Engineer: The target is a GrpB family protein from Gammaproteobacteria: MNTNIAVVSYNSDWPHQFNKEKQAILAHLSKANVAALHHIGSTSVPQLCAKPIVDMLLEVNDLDKLDIESEKLRDLGYEIMGEFGIAGRRYFRKGIASRTHHLHAFLAGSDGVKRHLAFRDYLINLRFG

The starting binder is a nanobody: EVQLVESGGGLVQPGGSLTLSCAASGSTSNILVMAWYRQAPGKKRELVAGIISGGGTLYMDSVKGRFTISRDNAKNSVYLQMNSLRAEDTAVYYCTALTEEEVTAGLPPYWGQGTLVTVSS

Predicted starting complex, target first:
Amino acid sequence: MNTNIAVVSYNSDWPHQFNKEKQAILAHLSKANVAALHHIGSTSVPQLCAKPIVDMLLEVNDLDKLDIESEKLRDLGYEIMGEFGIAGRRYFRKGIASRTHHLHAFLAGSDGVKRHLAFRDYLINLRFG
Amino acid sequence: EVQLVESGGGLVQPGGSLTLSCAASGSTSNILVMAWYRQAPGKKRELVAGIISGGGTLYMDSVKGRFTISRDNAKNSVYLQMNSLRAEDTAVYYCTALTEEEVTAGLPPYWGQGTLVTVSS
Repeated sequence: MNTNIAVVSYNSDWPHQFNKEKQAILAHLSKANVAALHHIGSTSVPQLCAKPIVDMLLEVNDLDKLDIESEKLRDLGYEIMGEFGIAGRRYFRKGIASRTHHLHAFLAGSDGVKRHLAFRDYLINLRFG
Repeated sequence: EVQLVESGGGLVQPGGSLTLSCAASGSTSNILVMAWYRQAPGKKRELVAGIISGGGTLYMDSVKGRFTISRDNAKNSVYLQMNSLRAEDTAVYYCTALTEEEVTAGLPPYWGQGTLVTVSS
């Protein structure tokens, strides 16, 4: 397995790949527990060259309820990684042979959410100073 | 916690080339973005090029194809190769570094002192 994924030119299909996956995830989780699902990371920034992995940020109201539902994400092809080094995160990744998506889940409004959104917003605004 | 030192500025004729360098020192392991900005007299500061920790790059339209940003992770340095220079590229060029801590706290990036580039015949 090649773990070195090359940086490629911005692909205008990345927002569509995000929306497609967002709809699949929302169909498998309890709507009452989902506060938001965001496109984050380098593929969410127009014109930015990036590794072609769609990073997503899920805000939930209850992490324990998400843990109970995690097997439904496995049905979509996600590996369940737990915190994977970041306290308060639930990490999922899709595409064992060829990585396509990362899903980062946190309690709604938590520091993890704020950090991911602040970084995305910083990158989006780089061109405007 | 991060110190940035720019070098490579100078006087060059139109059509010429310069390489700007920026060396980062201090707590460099958490740098997420390094970028070059420039400010011409009487103008607002503007992004020239940026490079993120995963290797992705971004350029302002007026420099695409002429300027190349690159990073040497071993030296914690970022470079701006400037080719086909024009009079309108005359400015003070600033190196910046944004760390994970500054993103988390909503604080601005670290800035170098700047290096002057003058493009004049």

Where do they meet?

Analyst: At a target helical region spanning Asp111 to Arg127, beside loop residues including Val7 and Gln47 to Lys51. Numbering is sequential along each chain, with no antibody scheme. All structures and binding changes here are computed predictions, not measurements.

Engineer: Each round mutates the incumbent, the best design so far. With G56A/T104F, would the binder hold the target more firmly?

Analyst: No, less firmly, by prediction. Binder Gly56 in CDR2 grazes target Val7, Leu48 and Cys49, while Thr104 in CDR3 brushes target Arg115. The variant has no reliable pose, so crowding at 56 is only a guess.

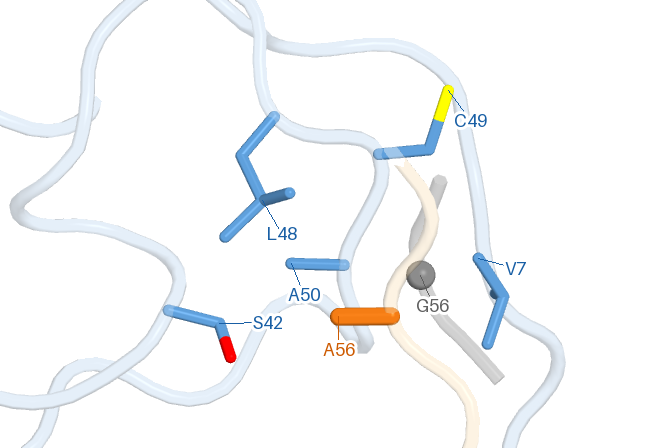
G56A beside target Val7, Leu48 and Cys49, with the old side chain gray, the new orange and the target blue. Each close-up shows one of several predicted models, with close polar atoms joined by dashes; the discussion ignores those that don't recur across predictions.

Engineer: Is V33I/G55A a weaker or stronger partner?

Analyst: Much weaker, the prediction says. Binder Val33 in CDR1 rests against target Phe119 and Tyr122, and Gly55 in CDR2 skims target Val7. Both mutations add bulk where room may be scarce, but the variant cannot be placed confidently.

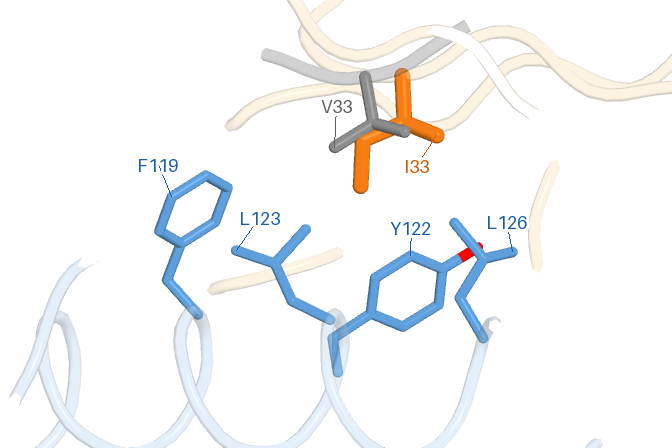
V33I among target Phe119, Tyr122, Leu123 and Leu126.

Engineer: What happens to binding with L32M/G56Q?

Analyst: It is predicted to deteriorate sharply. Binder Leu32 in CDR1, which lies against target Phe119, becomes a more flexible methionine, and Gly56 gains a long polar side chain. No dependable pose shows which matters.

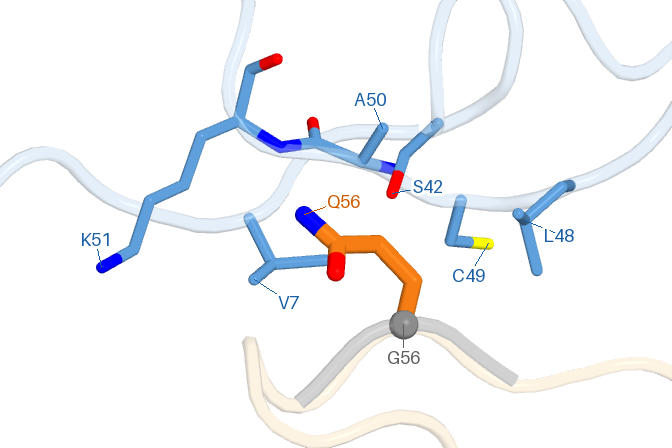
G56Q overlaid on the earlier pose, near target Val7, Leu48 and Cys49.

Engineer: Does V103K/T104D leave binding increased, decreased or unchanged?

Analyst: Decreased, as computed. Binder Val103 in CDR3 contacts target Ala118 and Phe119, a nonpolar patch that probably suits lysine poorly. Aspartate might in principle pair with target Arg115, but the new contacts are uncertain.

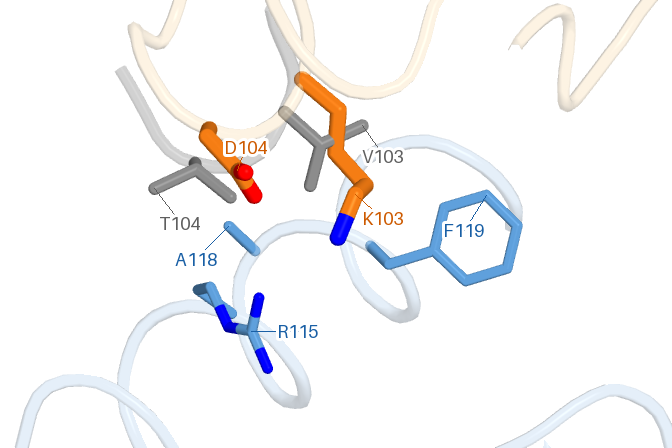
V103K/T104D beside target Arg115, Ala118 and Phe119.

Engineer: Would G54W/P109V give a firmer hold?

Analyst: No, a looser one is predicted. Binder Gly54 in CDR2 lightly touches target Val7 and Lys51, and Pro109 in CDR3 grazes target Tyr122. Tryptophan may not fit, or losing proline may loosen the loop; no trustworthy pose settles it.

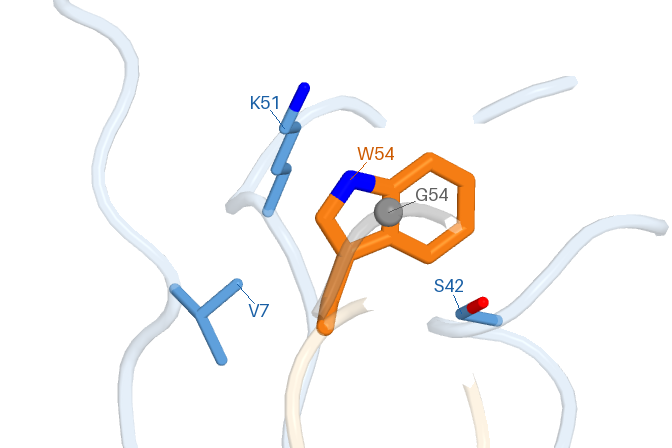
G54W near target Val7, Ser42 and Lys51.

Engineer: Does G56M/L58Q make a weaker or stronger partner?

Analyst: Far weaker in the model, so the starting design remains the incumbent. Binder Leu58 in CDR2 nestles against target Gln47, Leu48 and Leu126. Glutamine puts a polar group by those leucines, and methionine may crowd the target loop, though the variant's placement is unresolved.

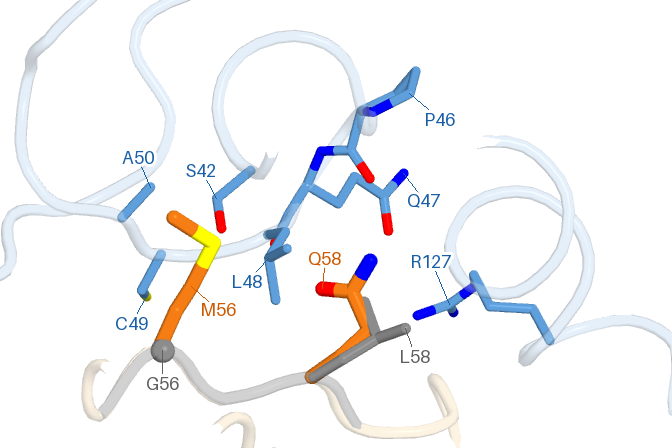
G56M/L58Q overlaid on the earlier pose, near target Gln47, Leu48 and Cys49.

Engineer: How does binding respond to L98V/T104F?

Analyst: It is expected to improve, making this the incumbent. In CDR3, Val98 keeps leucine's contact with target Tyr122. Where threonine only brushes target Arg115, Phe104 lies against Lys114 and Arg115, plausibly covering their long hydrocarbon stems. Binder Val103 gains target Tyr122, while binder Val33, Leu47 and Leu58 lose some packing. Neither mutation can take sole credit.

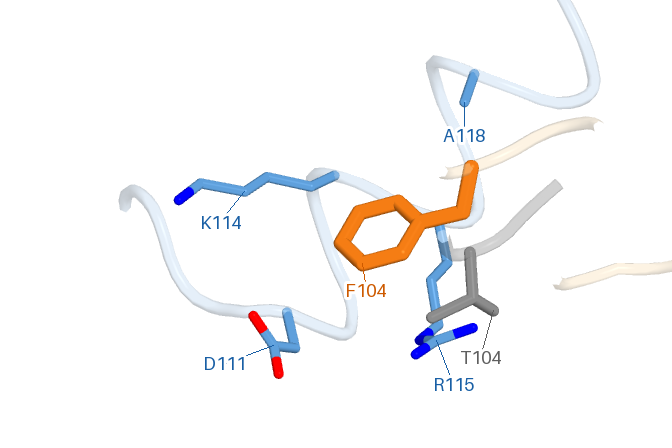
T104F beside target Asp111, Lys114, Arg115 and Ala118.

Engineer: Classify the effect of L32N/V103I on binding.

Analyst: Increased, by prediction, and both mutations carry forward. Binder Asn32 still meets target Phe119. The larger Ile103 adds target Phe119 to Ala118 and Tyr122, perhaps filling that patch better. Elsewhere, binder Val33 reaches target Leu123, framework Tyr37 hydrogen-bonds to the backbone of target Leu126, and framework Leu47 regains target Arg127.

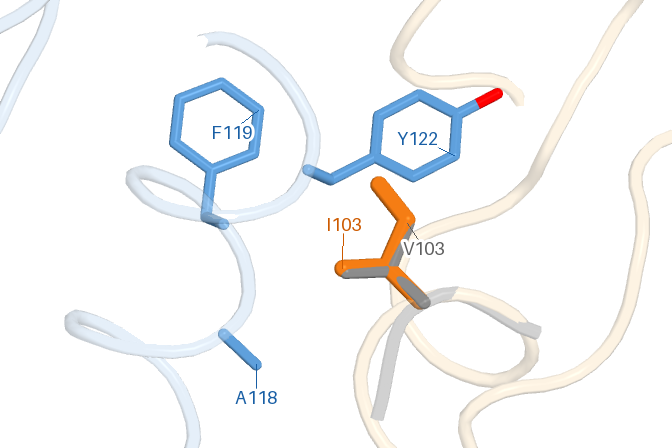
V103I against target Ala118, Phe119 and Tyr122.

Engineer: Would the binder grip more firmly with I52M/G55L?

Analyst: No, less firmly, as modelled, so the incumbent stays. In CDR2, Met52 keeps target Leu123 and adds Leu48, while Leu55, like glycine, only skims target Val7. Binder Val33 loses target Leu123, but the contacts do not clearly explain the decline.

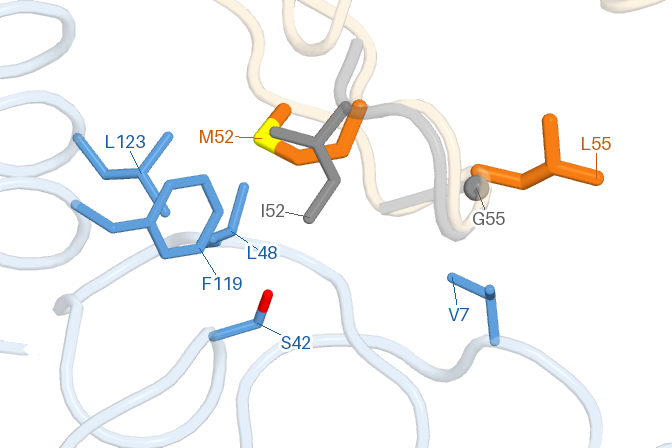
I52M/G55L near target Val7, Leu48 and Leu123.

Engineer: Is T57R/I103V weaker or stronger?

Analyst: Apparently neither: predicted binding is about level, and the incumbent stands. Arg57 in CDR2 keeps threonine's backbone hydrogen bond to target Cys49, which needs no particular side chain. Binder Val103 touches the same residues as isoleucine. Binder Val33 gains target Phe119, and binder Lys64 hydrogen-bonds to target Gln47, without net benefit.

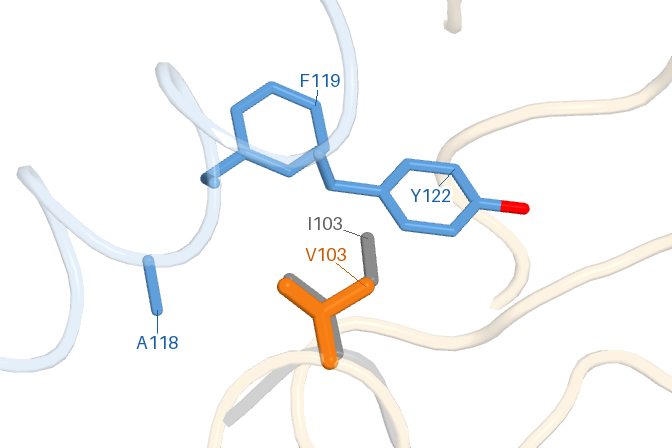
I103V against target Ala118, Phe119 and Tyr122.

Engineer: What happens when the binder carries I103V/F104T?

Analyst: Predicted binding deteriorates, and neither mutation is kept. Binder position 103 retains its contacts. The incumbent's Phe104 spans target Asp111, Lys114 and Arg115, whereas threonine reaches only Arg115. Since I103V is tolerated alongside T57R, losing the ring is the likelier cause.

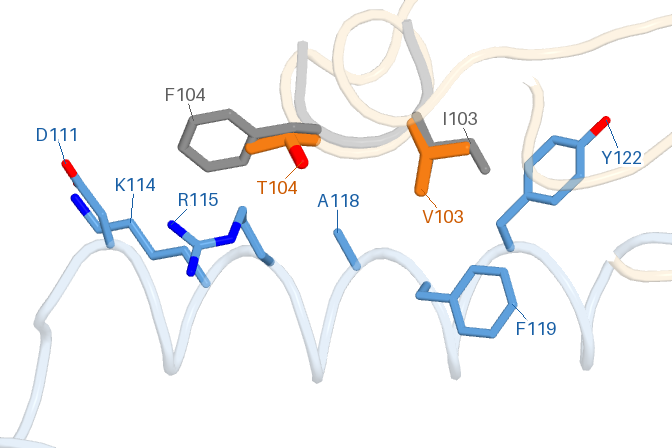
I103V/F104T beside target Asp111, Lys114, Arg115 and Phe119.

Engineer: Is binding increased, decreased or unchanged by T57Y/F104W?

Analyst: Increased, as computed, giving a new incumbent. Binder Tyr57 preserves the backbone bond and now also presses against target Val7 and Cys49. Binder Trp104 meets the same residues as phenylalanine with a broader ring. Either could supply the gain, which comes although binder Leu58 loses target Gln47.

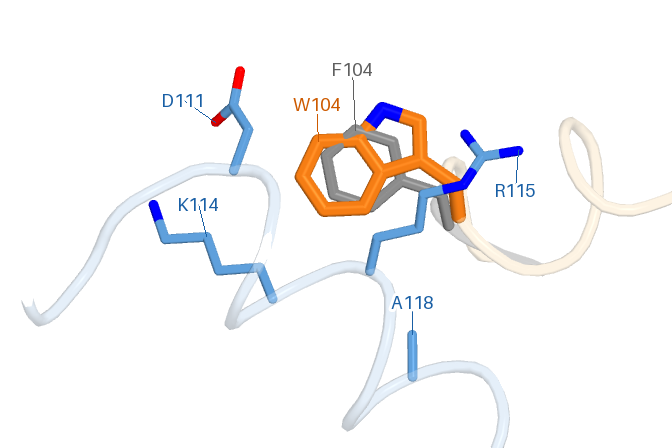
F104W beside target Asp111, Lys114 and Arg115.

Engineer: Would Y57T/W104L hold on more firmly?

Analyst: No, far less firmly, by prediction. Binder Thr57 keeps the backbone bond but gives up the packing with target Val7 and Cys49. Binder Leu104 retains target Arg115 but loses Asp111 and Lys114, suggesting that hydrophobicity without reach is insufficient. Binder Leu58 regains target Gln47, which does not compensate.

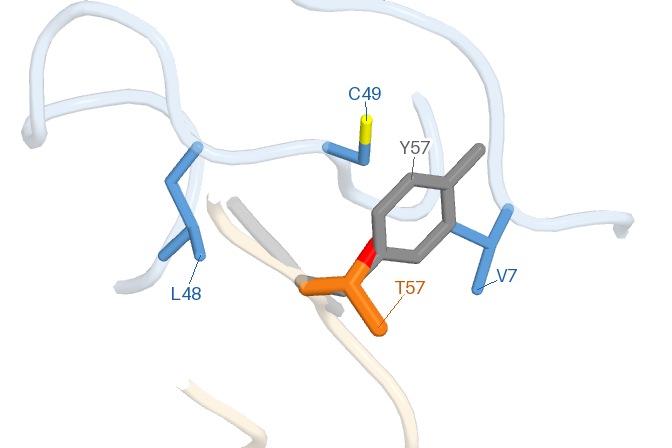
Y57T near target Val7, Leu48 and Cys49.

Engineer: Is Y57R/W104T a stronger or weaker partner?

Analyst: Much weaker in the model, with no convincing pose. The binder loses its ring against target Val7 and Cys49 and its ring across target Asp111, Lys114 and Arg115, which plausibly undermines both patches.

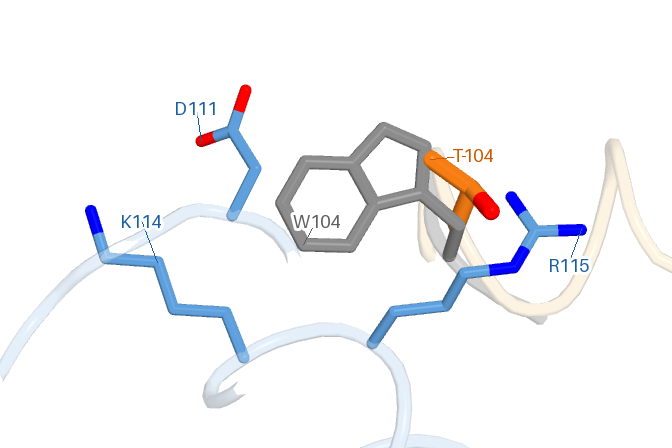
W104T overlaid on the earlier pose, beside target Asp111, Lys114 and Arg115.

Engineer: What does V98L/E101D do to binding?

Analyst: It is expected to deteriorate, so the incumbent stays. Binder Leu98 touches target Tyr122 as valine does, but binder Ile103 loses that tyrosine, perhaps displaced by the larger leucine. CDR3 position 101 makes no lasting target contact either way, though it could affect loop shape.

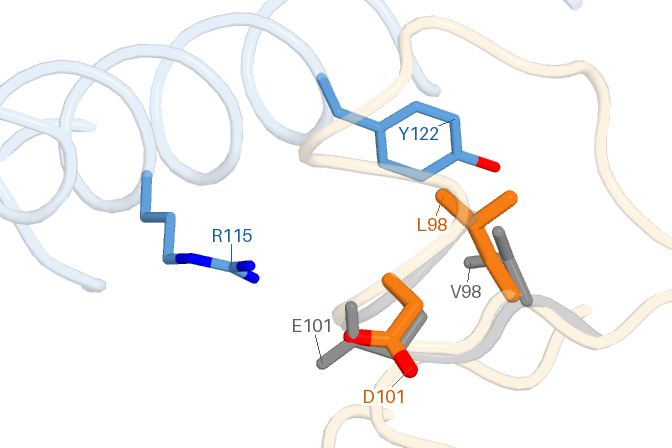
V98L/E101D with target Arg115 and Tyr122.

Engineer: Which design comes out best overall?

Analyst: The one carrying L32N/T57Y/L98V/V103I/T104W. It is predicted to bind far better than the start, with moderate confidence in its interface.

Its sequence is: EVQLVESGGGLVQPGGSLTLSCAASGSTSNINVMAWYRQAPGKKRELVAGIISGGGYLYMDSVKGRFTISRDNAKNSVYLQMNSLRAEDTAVYYCTAVTEEEIWAGLPPYWGQGTLVTVSS

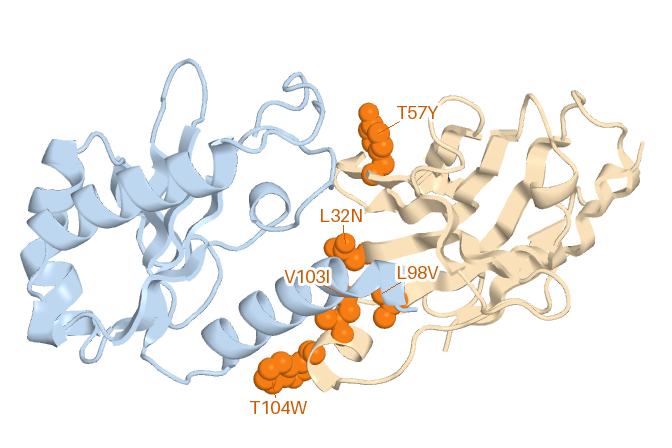
The final complex, with the target pale blue, the binder pale orange and side chains that differ from the start as orange spheres.

Engineer: What does this target want from a binder?

Analyst: The predictions favor compact hydrophobic side chains along the target's Ala118, Phe119, Tyr122, Leu123 and Leu126, supplied by binder Val33, Ile52, Val98 and Ile103. Framework Tyr37 and Leu47 hold the end of that helix, and binder position 32 tolerates polar asparagine.

They also favor aromatic rings on the binder: a broad one at 104 across target Asp111, Lys114 and Arg115, and tyrosine at 57 against target Val7 and Cys49, with its backbone bond intact. Binder Leu58 covers target Leu48.

They disfavor enlarging the binder's glycines at 54 to 56, making 58 polar, charging 103 and 104, or removing those rings. Because every round pairs mutations, each single-position preference remains an inference.